# Shaping a minibinder against primosomal protein N

A phenylalanine sits on a helix of primosomal protein N from Bacteroidota, with tryptophans, leucines and tyrosines close by in the sequence. This aromatic stretch and the neighboring loops form the site for a helical minibinder of 71 residues.

Target sequence, possibly one domain of the protein: MKKFVDVIVPLPIANQYTYSLPQEMEEMVQIGCRVVVPFGKKKFYTAIVTNVHYAAPEGYETKDIAEVLDSSPVLLPKQYEFWQWLAEYYLCTLGDVYKAAIPSGMKLESETLVV

Starting binder: GFFDISYEEAEEVVESLDENERIQFIMWYSLVKHLFSKGKNDEELFEKAKEYSSELPEKFGPAALLFALNN

Backbone model:
């Protein structure tokens, strides 16, 4: 049974995106962990996992996550609850909130897979 | 005081964080600091941030809030 993850990407486009979870990474991934995901043709982003499930998105094939960066969660459930409240409060996306939570010197985007 | 933590206690909390906890703290601190620079007169925002800060483990939530208001 194929697993999927929903992630927050640090972009102001959508609240969450769905990716395939490779079988070799299934034991490593937890909600709140950072993962590297492909986005578009040449870009990679550091995203945060918000859900793990088995519901394939209708109408398109998902790309695999590229890498798991954390062995334990770095976004705690209460932090995520606040992010959700905040997105509603300011009428913005979770990607906007995530981007605001990142120090200005931290890089979340790459044209190559770099860890 | 207002935050149930002194500045010295907040510094000790931050210094004791492991790598994972440091990332948790940085994301919380950076967000709260950003929000207070944008909405410093928004009482609802402040009370909500305080509520969630008190529910985070190891007092780093309150420490981040204290630092955000003083920096």
């Amino acid at each position: 049974m194929k697993k999927f993850v929903d992630v927050i990407v640090p972009l102001p486009i959508a609240n969450q995106y769905t990716y395939s979870l490779p079988q070799e990474m299934e034991e490593m991934v937890q909600i709140g962990c950072r993962v590297v995901v492909p986005f578009g043709k040449k870009k990679f982003y550091t995203a945060i996992v918000t859900n793990v499930h088995y519901a394939a998105p209708e109408g398109y094939e998902t790309k695999d996550i590229a890498e798991v960066l954390d062995s334990s969660p770095v976004l705690l459930p209460k932090q995520y609850e606040f992010w959700q409240w905040l997105a509603e409060y300011y009428l913005c996306t979770l990607g906007d909130v995530y981007k605001a939570a990142i120090p200005s010197g931290m890089k979340l985007e790459s044209e190559t897979l770099v860890v | 005081g207002f935050f149930d933590i002194s500045y010295e206690e907040a510094e000790e909390v931050v210094e004791s964080l492991d790598e994972n906890e440091r990332i948790q703290f940085i994301m919380w601190y950076s967000l709260v600091k950003h929000l207070f620079s944008k909405g410093k007169n928004d009482e609802e925002l402040f009370e909500k941030a305080k509520e969630y800060s008190s529910e985070l483990p190891e007092k780093f939530g309150p420490a981040a809030l204290l630092f955000a208001l003083n920096n």

Every structure and every effect on binding described here is predicted by computer, not measured.

In the starting model, the binder's second helix runs from the target's loop at S72–L76 past its F82 and A101. The binder's third helix lies alongside the target's K78, F82, W85 and Y89. Each variant is made from, and compared with, the best design so far, called the template. Changes are always to the binder, and they carry forward only when a variant outperforms the template.

## 1. What do N20T and S37K do?

Result: The variant outperforms the starting design in silico and becomes the template.

Both positions lie in the binder's second helix. N20 hydrogen-bonds to the target's S72 and to the backbone at S72 and P73, whereas threonine simply rests against S72. Position 37 has no lasting contact as serine or lysine. The contacts do not explain the gain, and neither change can take sole credit, but the asparagine's hydrogen bonds appear dispensable.

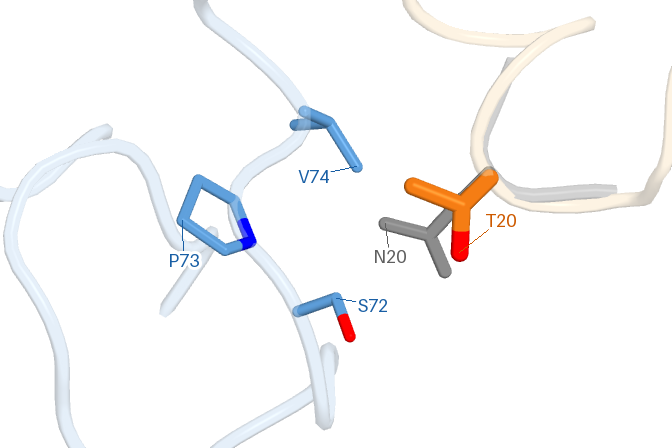
N20T beside the target's S72, P73 and V74, with the old side chain in gray, the new one in orange and target residues in blue. In every panel, a dashed line is a polar contact in that particular model; some don't hold up in repeat predictions, and the text doesn't count them.

## 2. How does E44K fare?

Result: It performs about level with the template in silico and is not kept.

E44, in the third helix, leans on the target's Y89. Lysine keeps that contact and also reaches the target's W85. Both side chains have a flexible hydrocarbon stem that can lie against a ring, which may be why reversing the charge matters so little.

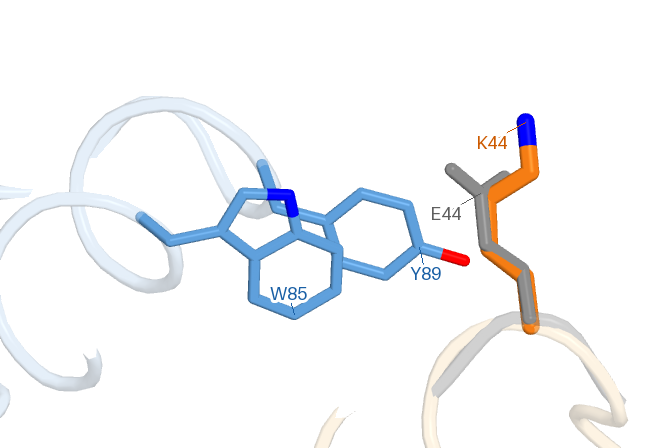
E44K with the target's W85 and Y89.

## 3. What happens with Q24E and K38P?

Result: This pair underperforms the template in silico by a wide margin.

The binder's Q24 hydrogen-bonds to the backbone of the target's P73 and nestles against V74 and L76. Glutamate has nearly the same shape but lacks the amide hydrogens that a backbone carbonyl can accept, and the P73 bond disappears. Proline at 38 gives up the lysine's contact with the target's Y90 and may disturb the second helix. Either change could be responsible.

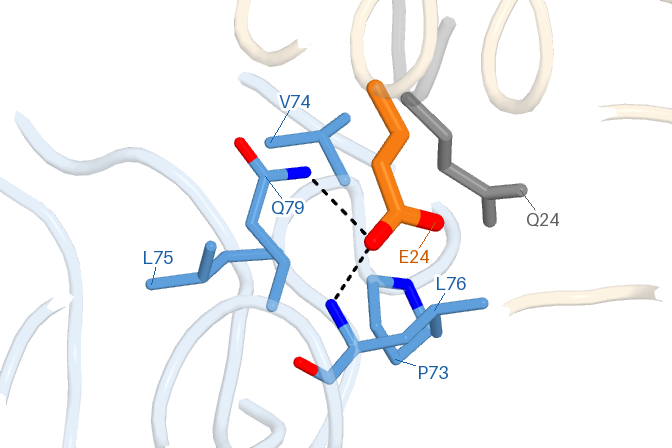
Q24E next to the target's P73, V74, L75, L76 and Q79.

## 4. What is the effect of L31E?

Result: In silico, the variant underperforms heavily.

L31 projects from the second helix into a hydrophobic pocket lined by the target's F82, W83, L86, V97, A100 and A101. Glutamate holds on to only L86 and A101, adding a hydrogen bond to the A101 backbone. That bond is probably poor compensation for the lost packing and for pulling a charge out of water. Because this change stands alone, it is good evidence that the pocket favors a nonpolar side chain.

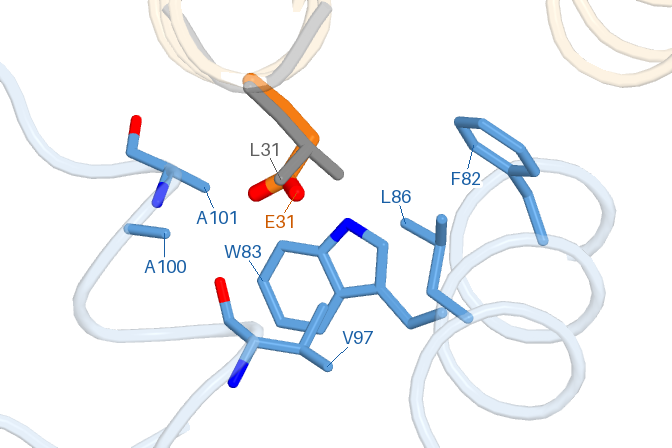
L31E among the target's F82, W83, L86, V97, A100 and A101.

## 5. How does Q24R compare?

Result: Arginine underperforms the template's glutamine in silico.

It can donate hydrogen bonds, and it preserves both the bond to the target's P73 backbone and the contacts with V74 and L76. However, a backbone hydrogen bond involving the target's Q79 goes, and the binder's L45, K48 and P57 lose contacts with the target's W85, F82 and L76, respectively. Donating a bond is apparently not enough: the longer, charged side chain may unsettle the surrounding fit.

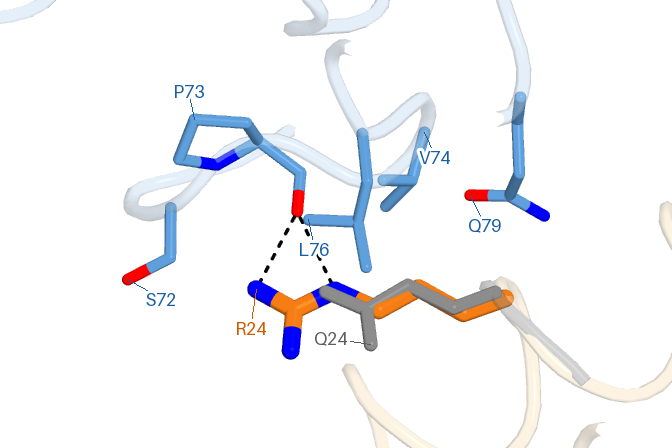
Q24R alongside the target's S72, P73, V74, L76 and Q79.

## 6. What comes of Q24I, K38R, A49P and Y52K?

Result: The combination underperforms severely in silico.

The prediction finds no reliable placement for this binder, so only the old contacts can guide us. Isoleucine cannot make Q24's side-chain hydrogen bond, and lysine removes the Y52 ring that lies against the target's K78, E81 and F82. Proline at 49, a position that only grazes the target's F82, could kink the third helix. K38R, beside the target's Y90, is chemically milder, but the effects cannot be separated.

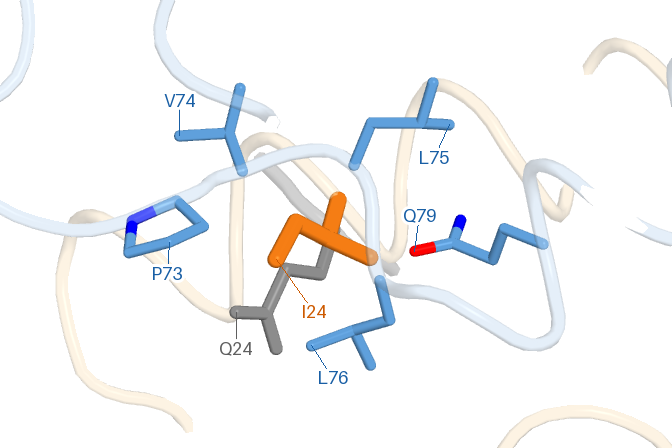
Q24I, with the variant laid onto the template's pose, near the target's P73, V74, L75, L76 and Q79.

## 7. What about Q24L, M27T, S30W and L35M?

Result: Together they underperform the template dramatically in silico.

Again the modelled pose is too uncertain to read. All these changes fall on the contact face of the second helix. Leucine removes Q24's amide, and threonine shortens M27, which reaches the target's I48, V74, L75, W83 and I102. Tryptophan adds great bulk where S30 meets the target's A101, while methionine replaces L35 against the target's F82 and L86. Gaps and crowding may both contribute.

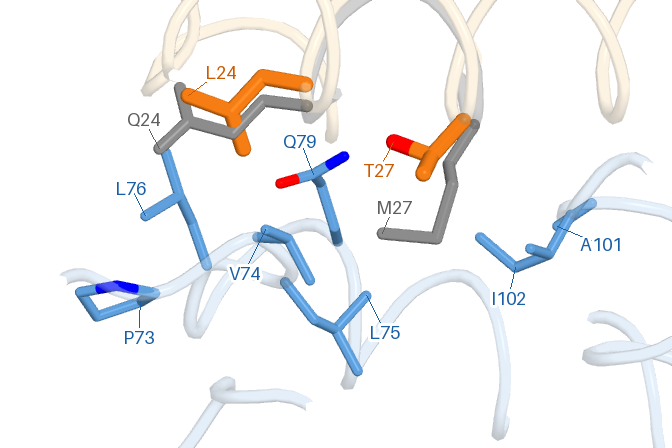
M27T and Q24L with the target's P73, V74, L75, L76, Q79, A101 and I102.

## 8. Where do S30M, L45F, K48F and Y52F lead?

Result: The variant underperforms in silico, and the drop is large.

In the second helix, M30 adds the target's P103 to the existing A101 contact. In the third, position 45 switches from the target's W85 to F82, position 48 keeps W85 but loses F82, and F52 retains the tyrosine's partners. Elsewhere, the binder's D42 stops resting against the target's Y89, and its P57 and F60 leave the target's L76. The added bulk may shift how the binder sits, though no single change is isolated.

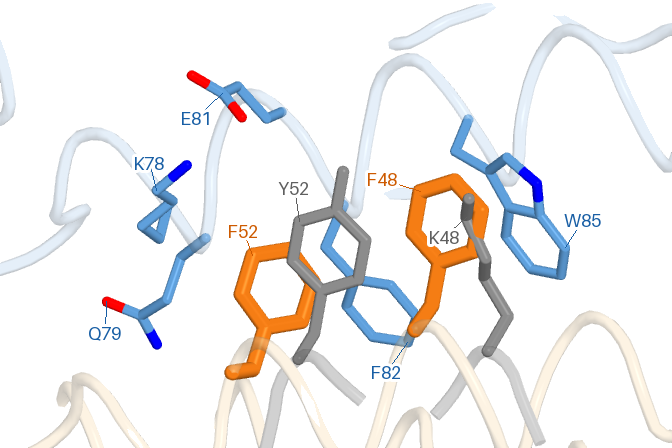
Y52F and K48F by the target's K78, Q79, E81, F82 and W85.

## 9. What do I26L and S30T bring?

Result: In silico, the variant roughly matches the template, which stays in place.

Leucine at 26 touches the target's P103 just as isoleucine does. Threonine at 30 extends beyond the target's A101 to I102 and P103, while the binder's M27 loses the target's W83 and I102. This side of the second helix seems to tolerate conservative changes, with gains and losses perhaps cancelling.

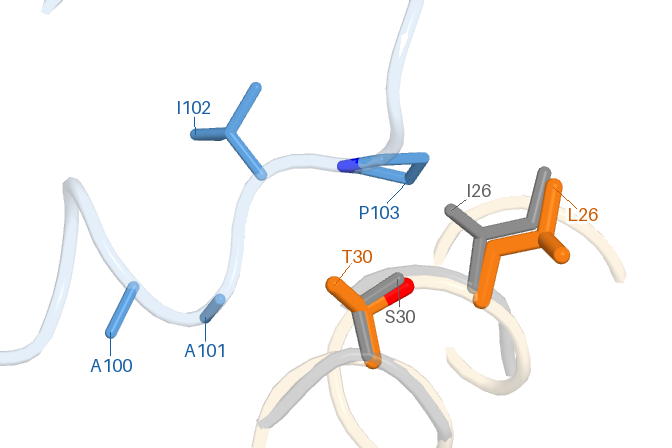
S30T and I26L near the target's A100, A101, I102 and P103.

## 10. How do K38P and A49M fare?

Result: They underperform the template in silico.

Proline again removes the contact between the binder's position 38 and the target's Y90. Methionine at 49, despite its length, only brushes the target's F82, as alanine does. The binder's K48 also loses the target's F82, and its P57 loses the target's L76. K38P appears in variant 3 too, making it a suspect, although neither variant tests it alone.

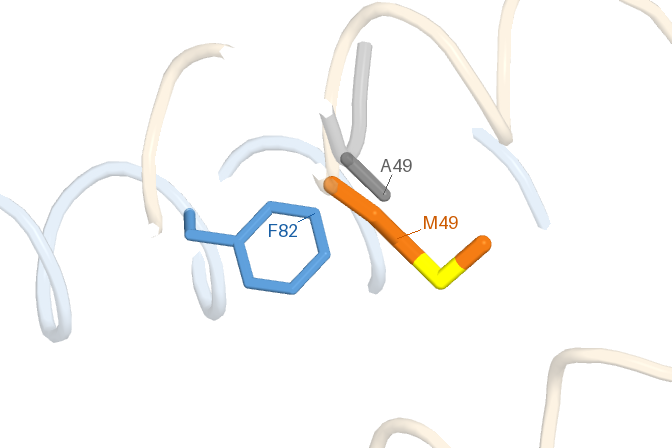
A49M beside the target's F82.

## 11. What happens with W28R and E44K?

Result: This variant underperforms in silico.

W28, in the second helix, lies against the target's Q79 and F82. Arginine still touches F82 and hydrogen-bonds to Q79, but the neighboring M27 of the binder loses the target's I48 and L75. K44 contacts the target's W85 and Y89 as in variant 2. Since E44K alone makes little difference on this template, W28R is the likelier cause, perhaps because a charged group is a poorer partner for F82 than an aromatic ring.

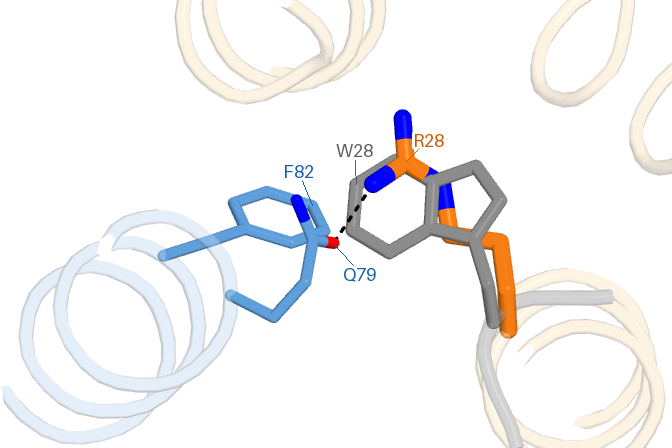
W28R with the target's Q79 and F82.

## 12. What does F60M do?

Result: F60M outperforms the template in silico and is carried forward.

F60, in the binder's fourth helix, touches the target's L76. Methionine makes no persistent target contact, and the binder's M27 also loses the target's I102. The contacts therefore do not explain the improvement. A flexible side chain might let the binder's own helices settle more comfortably, but that is conjecture.

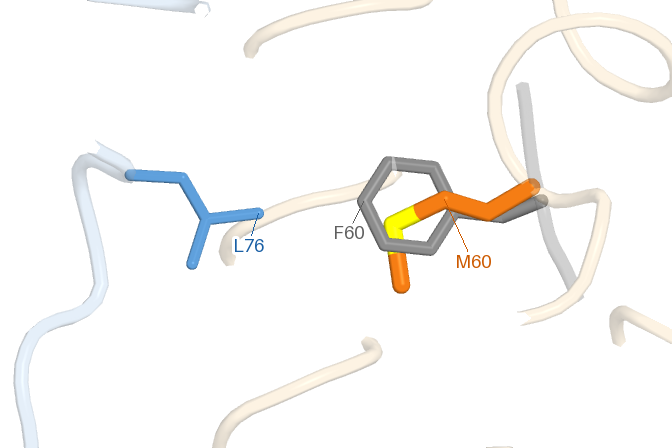
F60M and the target's L76.

## 13. What is the effect of P57W?

Result: The tryptophan variant underperforms in silico.

P57 sits in the loop after the third helix and touches the target's L76, as does its replacement. The binder's L56 gains the target's K78, but its K38 and A49 lose the target's Y90 and F82, respectively. Proline restricts the backbone, so exchanging it for a large ring may reshape the loop and shift more distant contacts.

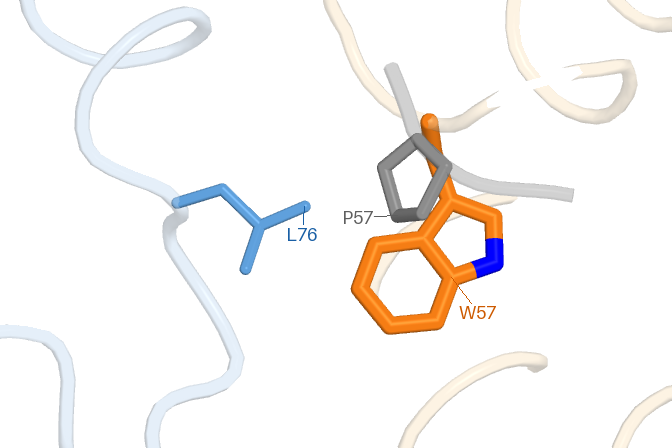
P57W next to the target's L76.

## 14. What comes of I23T, M27L, W28F and E55S?

Result: The set outperforms the template in silico and replaces it.

Each new side chain is smaller or more compact. In the second helix, T23 keeps the target's V74 but drops R34. L27 also keeps V74, trading the target's I48 and L75 for A101. F28 preserves the tryptophan's contacts with the target's Q79 and F82. In the third helix, S55 gives up a salt bridge to the target's K78, still touches that residue, and hydrogen-bonds to Q79.

Elsewhere, the binder's V32 meets the target's F82, although its L35 leaves that ring and its K38 leaves the target's Y90. A backbone hydrogen bond with the target's Q79 passes from the binder's Q24 to its Y52. The helices may be seating better, but the credit belongs to the group.

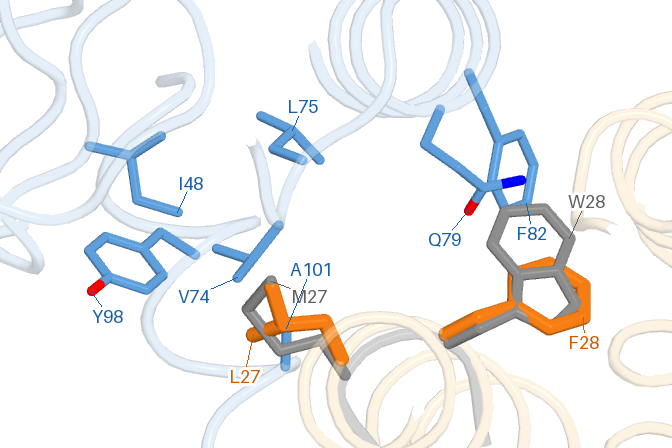
M27L and W28F among the target's I48, V74, L75, Q79, F82, Y98 and A101.

## 15. How do F28R and E44K compare?

Result: In silico, the pair underperforms the new template drastically.

No dependable pose emerges. Arginine removes the binder's F28 ring from the target's Q79 and F82, while lysine reverses the charge beside the target's W85 and Y89. The direction agrees with variant 11 and again casts suspicion on arginine at 28.

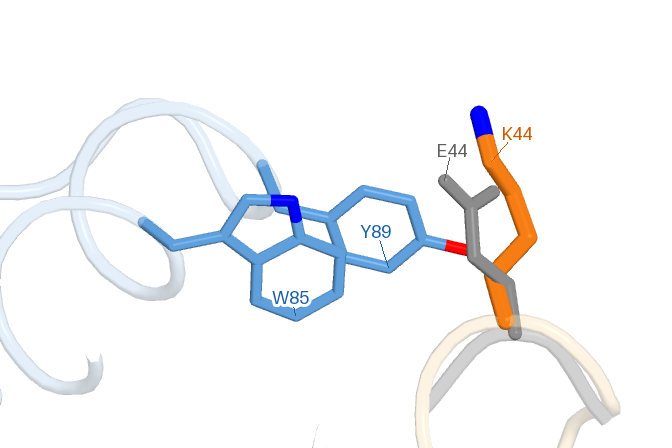
E44K near the target's W85 and Y89.

## 16. What about L27M, F28L, Y52M and L56M?

Result: The template holds, as this variant underperforms it in silico.

M27 keeps the target's V74 and exchanges A101 for L75 and W83, while L28 only skims the target's Q79 and F82. M52 touches the target's K78, Q79 and F82 but loses E81 and the backbone hydrogen bond with Q79. In the loop, M56 adds the target's L76. The binder's S55 also loses its bond to the target's Q79. Removing the rings at 28 and 52 is a plausible cause, though not an isolated one.

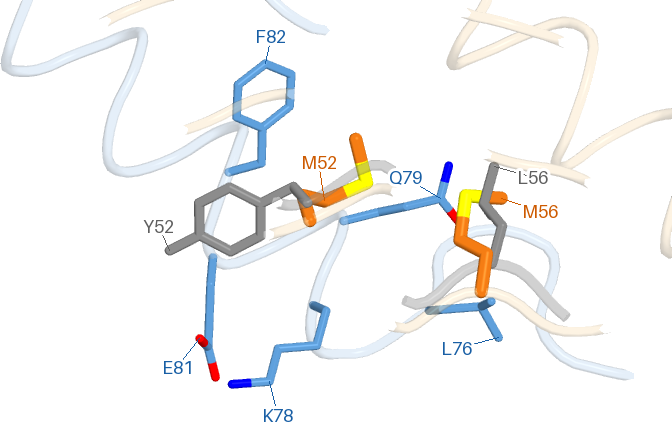
Y52M and L56M with the target's L76, K78, Q79, E81 and F82.

## 17. What does E44K do on this template?

Result: It finishes about even with the template in silico and is not adopted.

Glutamate and lysine both lie against the target's W85 and Y89, so charge again seems unimportant here. This points to F28R as the main source of the loss in variant 15.

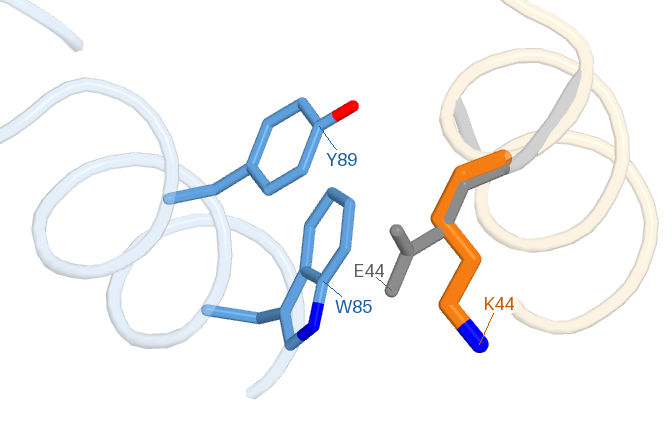
E44K alongside the target's W85 and Y89.

## The resulting design

The best design is variant 14, which carries N20T, I23T, M27L, W28F, S37K, E55S and F60M. It outperforms the starting binder by a wide margin in silico, and its interface is predicted with confidence.

Final binder: GFFDISYEEAEEVVESLDETERTQFILFYSLVKHLFKKGKNDEELFEKAKEYSSSLPEKMGPAALLFALNN

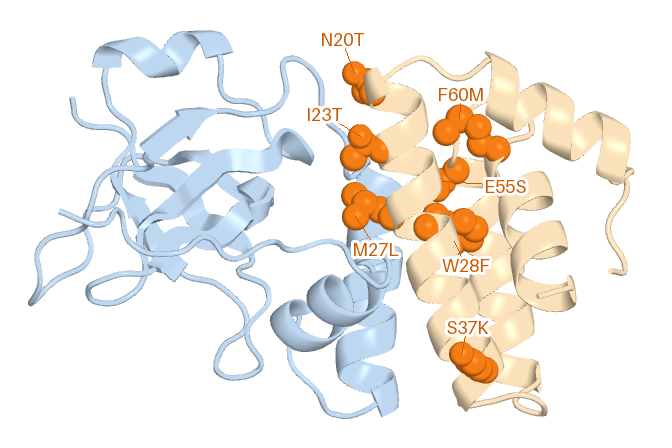
The whole final complex, with the target in pale blue, the binder in pale orange and the side chains that differ from the start as orange spheres.

## What this target wants from a binder

The predictions favor a hydrophobic center, with the binder's L31 filling the pocket formed by the target's F82, W83, L86, V97, A100 and A101, and its L27 and L35 on either side. They favor an aromatic ring at binder position 28 against the target's Q79 and F82. A ring at 52 also looks useful, though the evidence comes only from grouped changes.

At the edges, the models prefer a neutral glutamine at 24, bonded to the target's P73 backbone, and proline at 57, beside the target's L76. The best design has small polar residues at 23, 30 and 55, methionine at 60, and D42 hydrogen-bonded to the target's Y89. Position 44 accepts glutamate or lysine.

The predictions argue against glutamate at 31 and arginine at 24 or 28. Less directly, they discourage new prolines within helices and several bulky additions at once. Hydrogen bonds and salt bridges at the rim can be traded, provided the nonpolar center stays well fitted.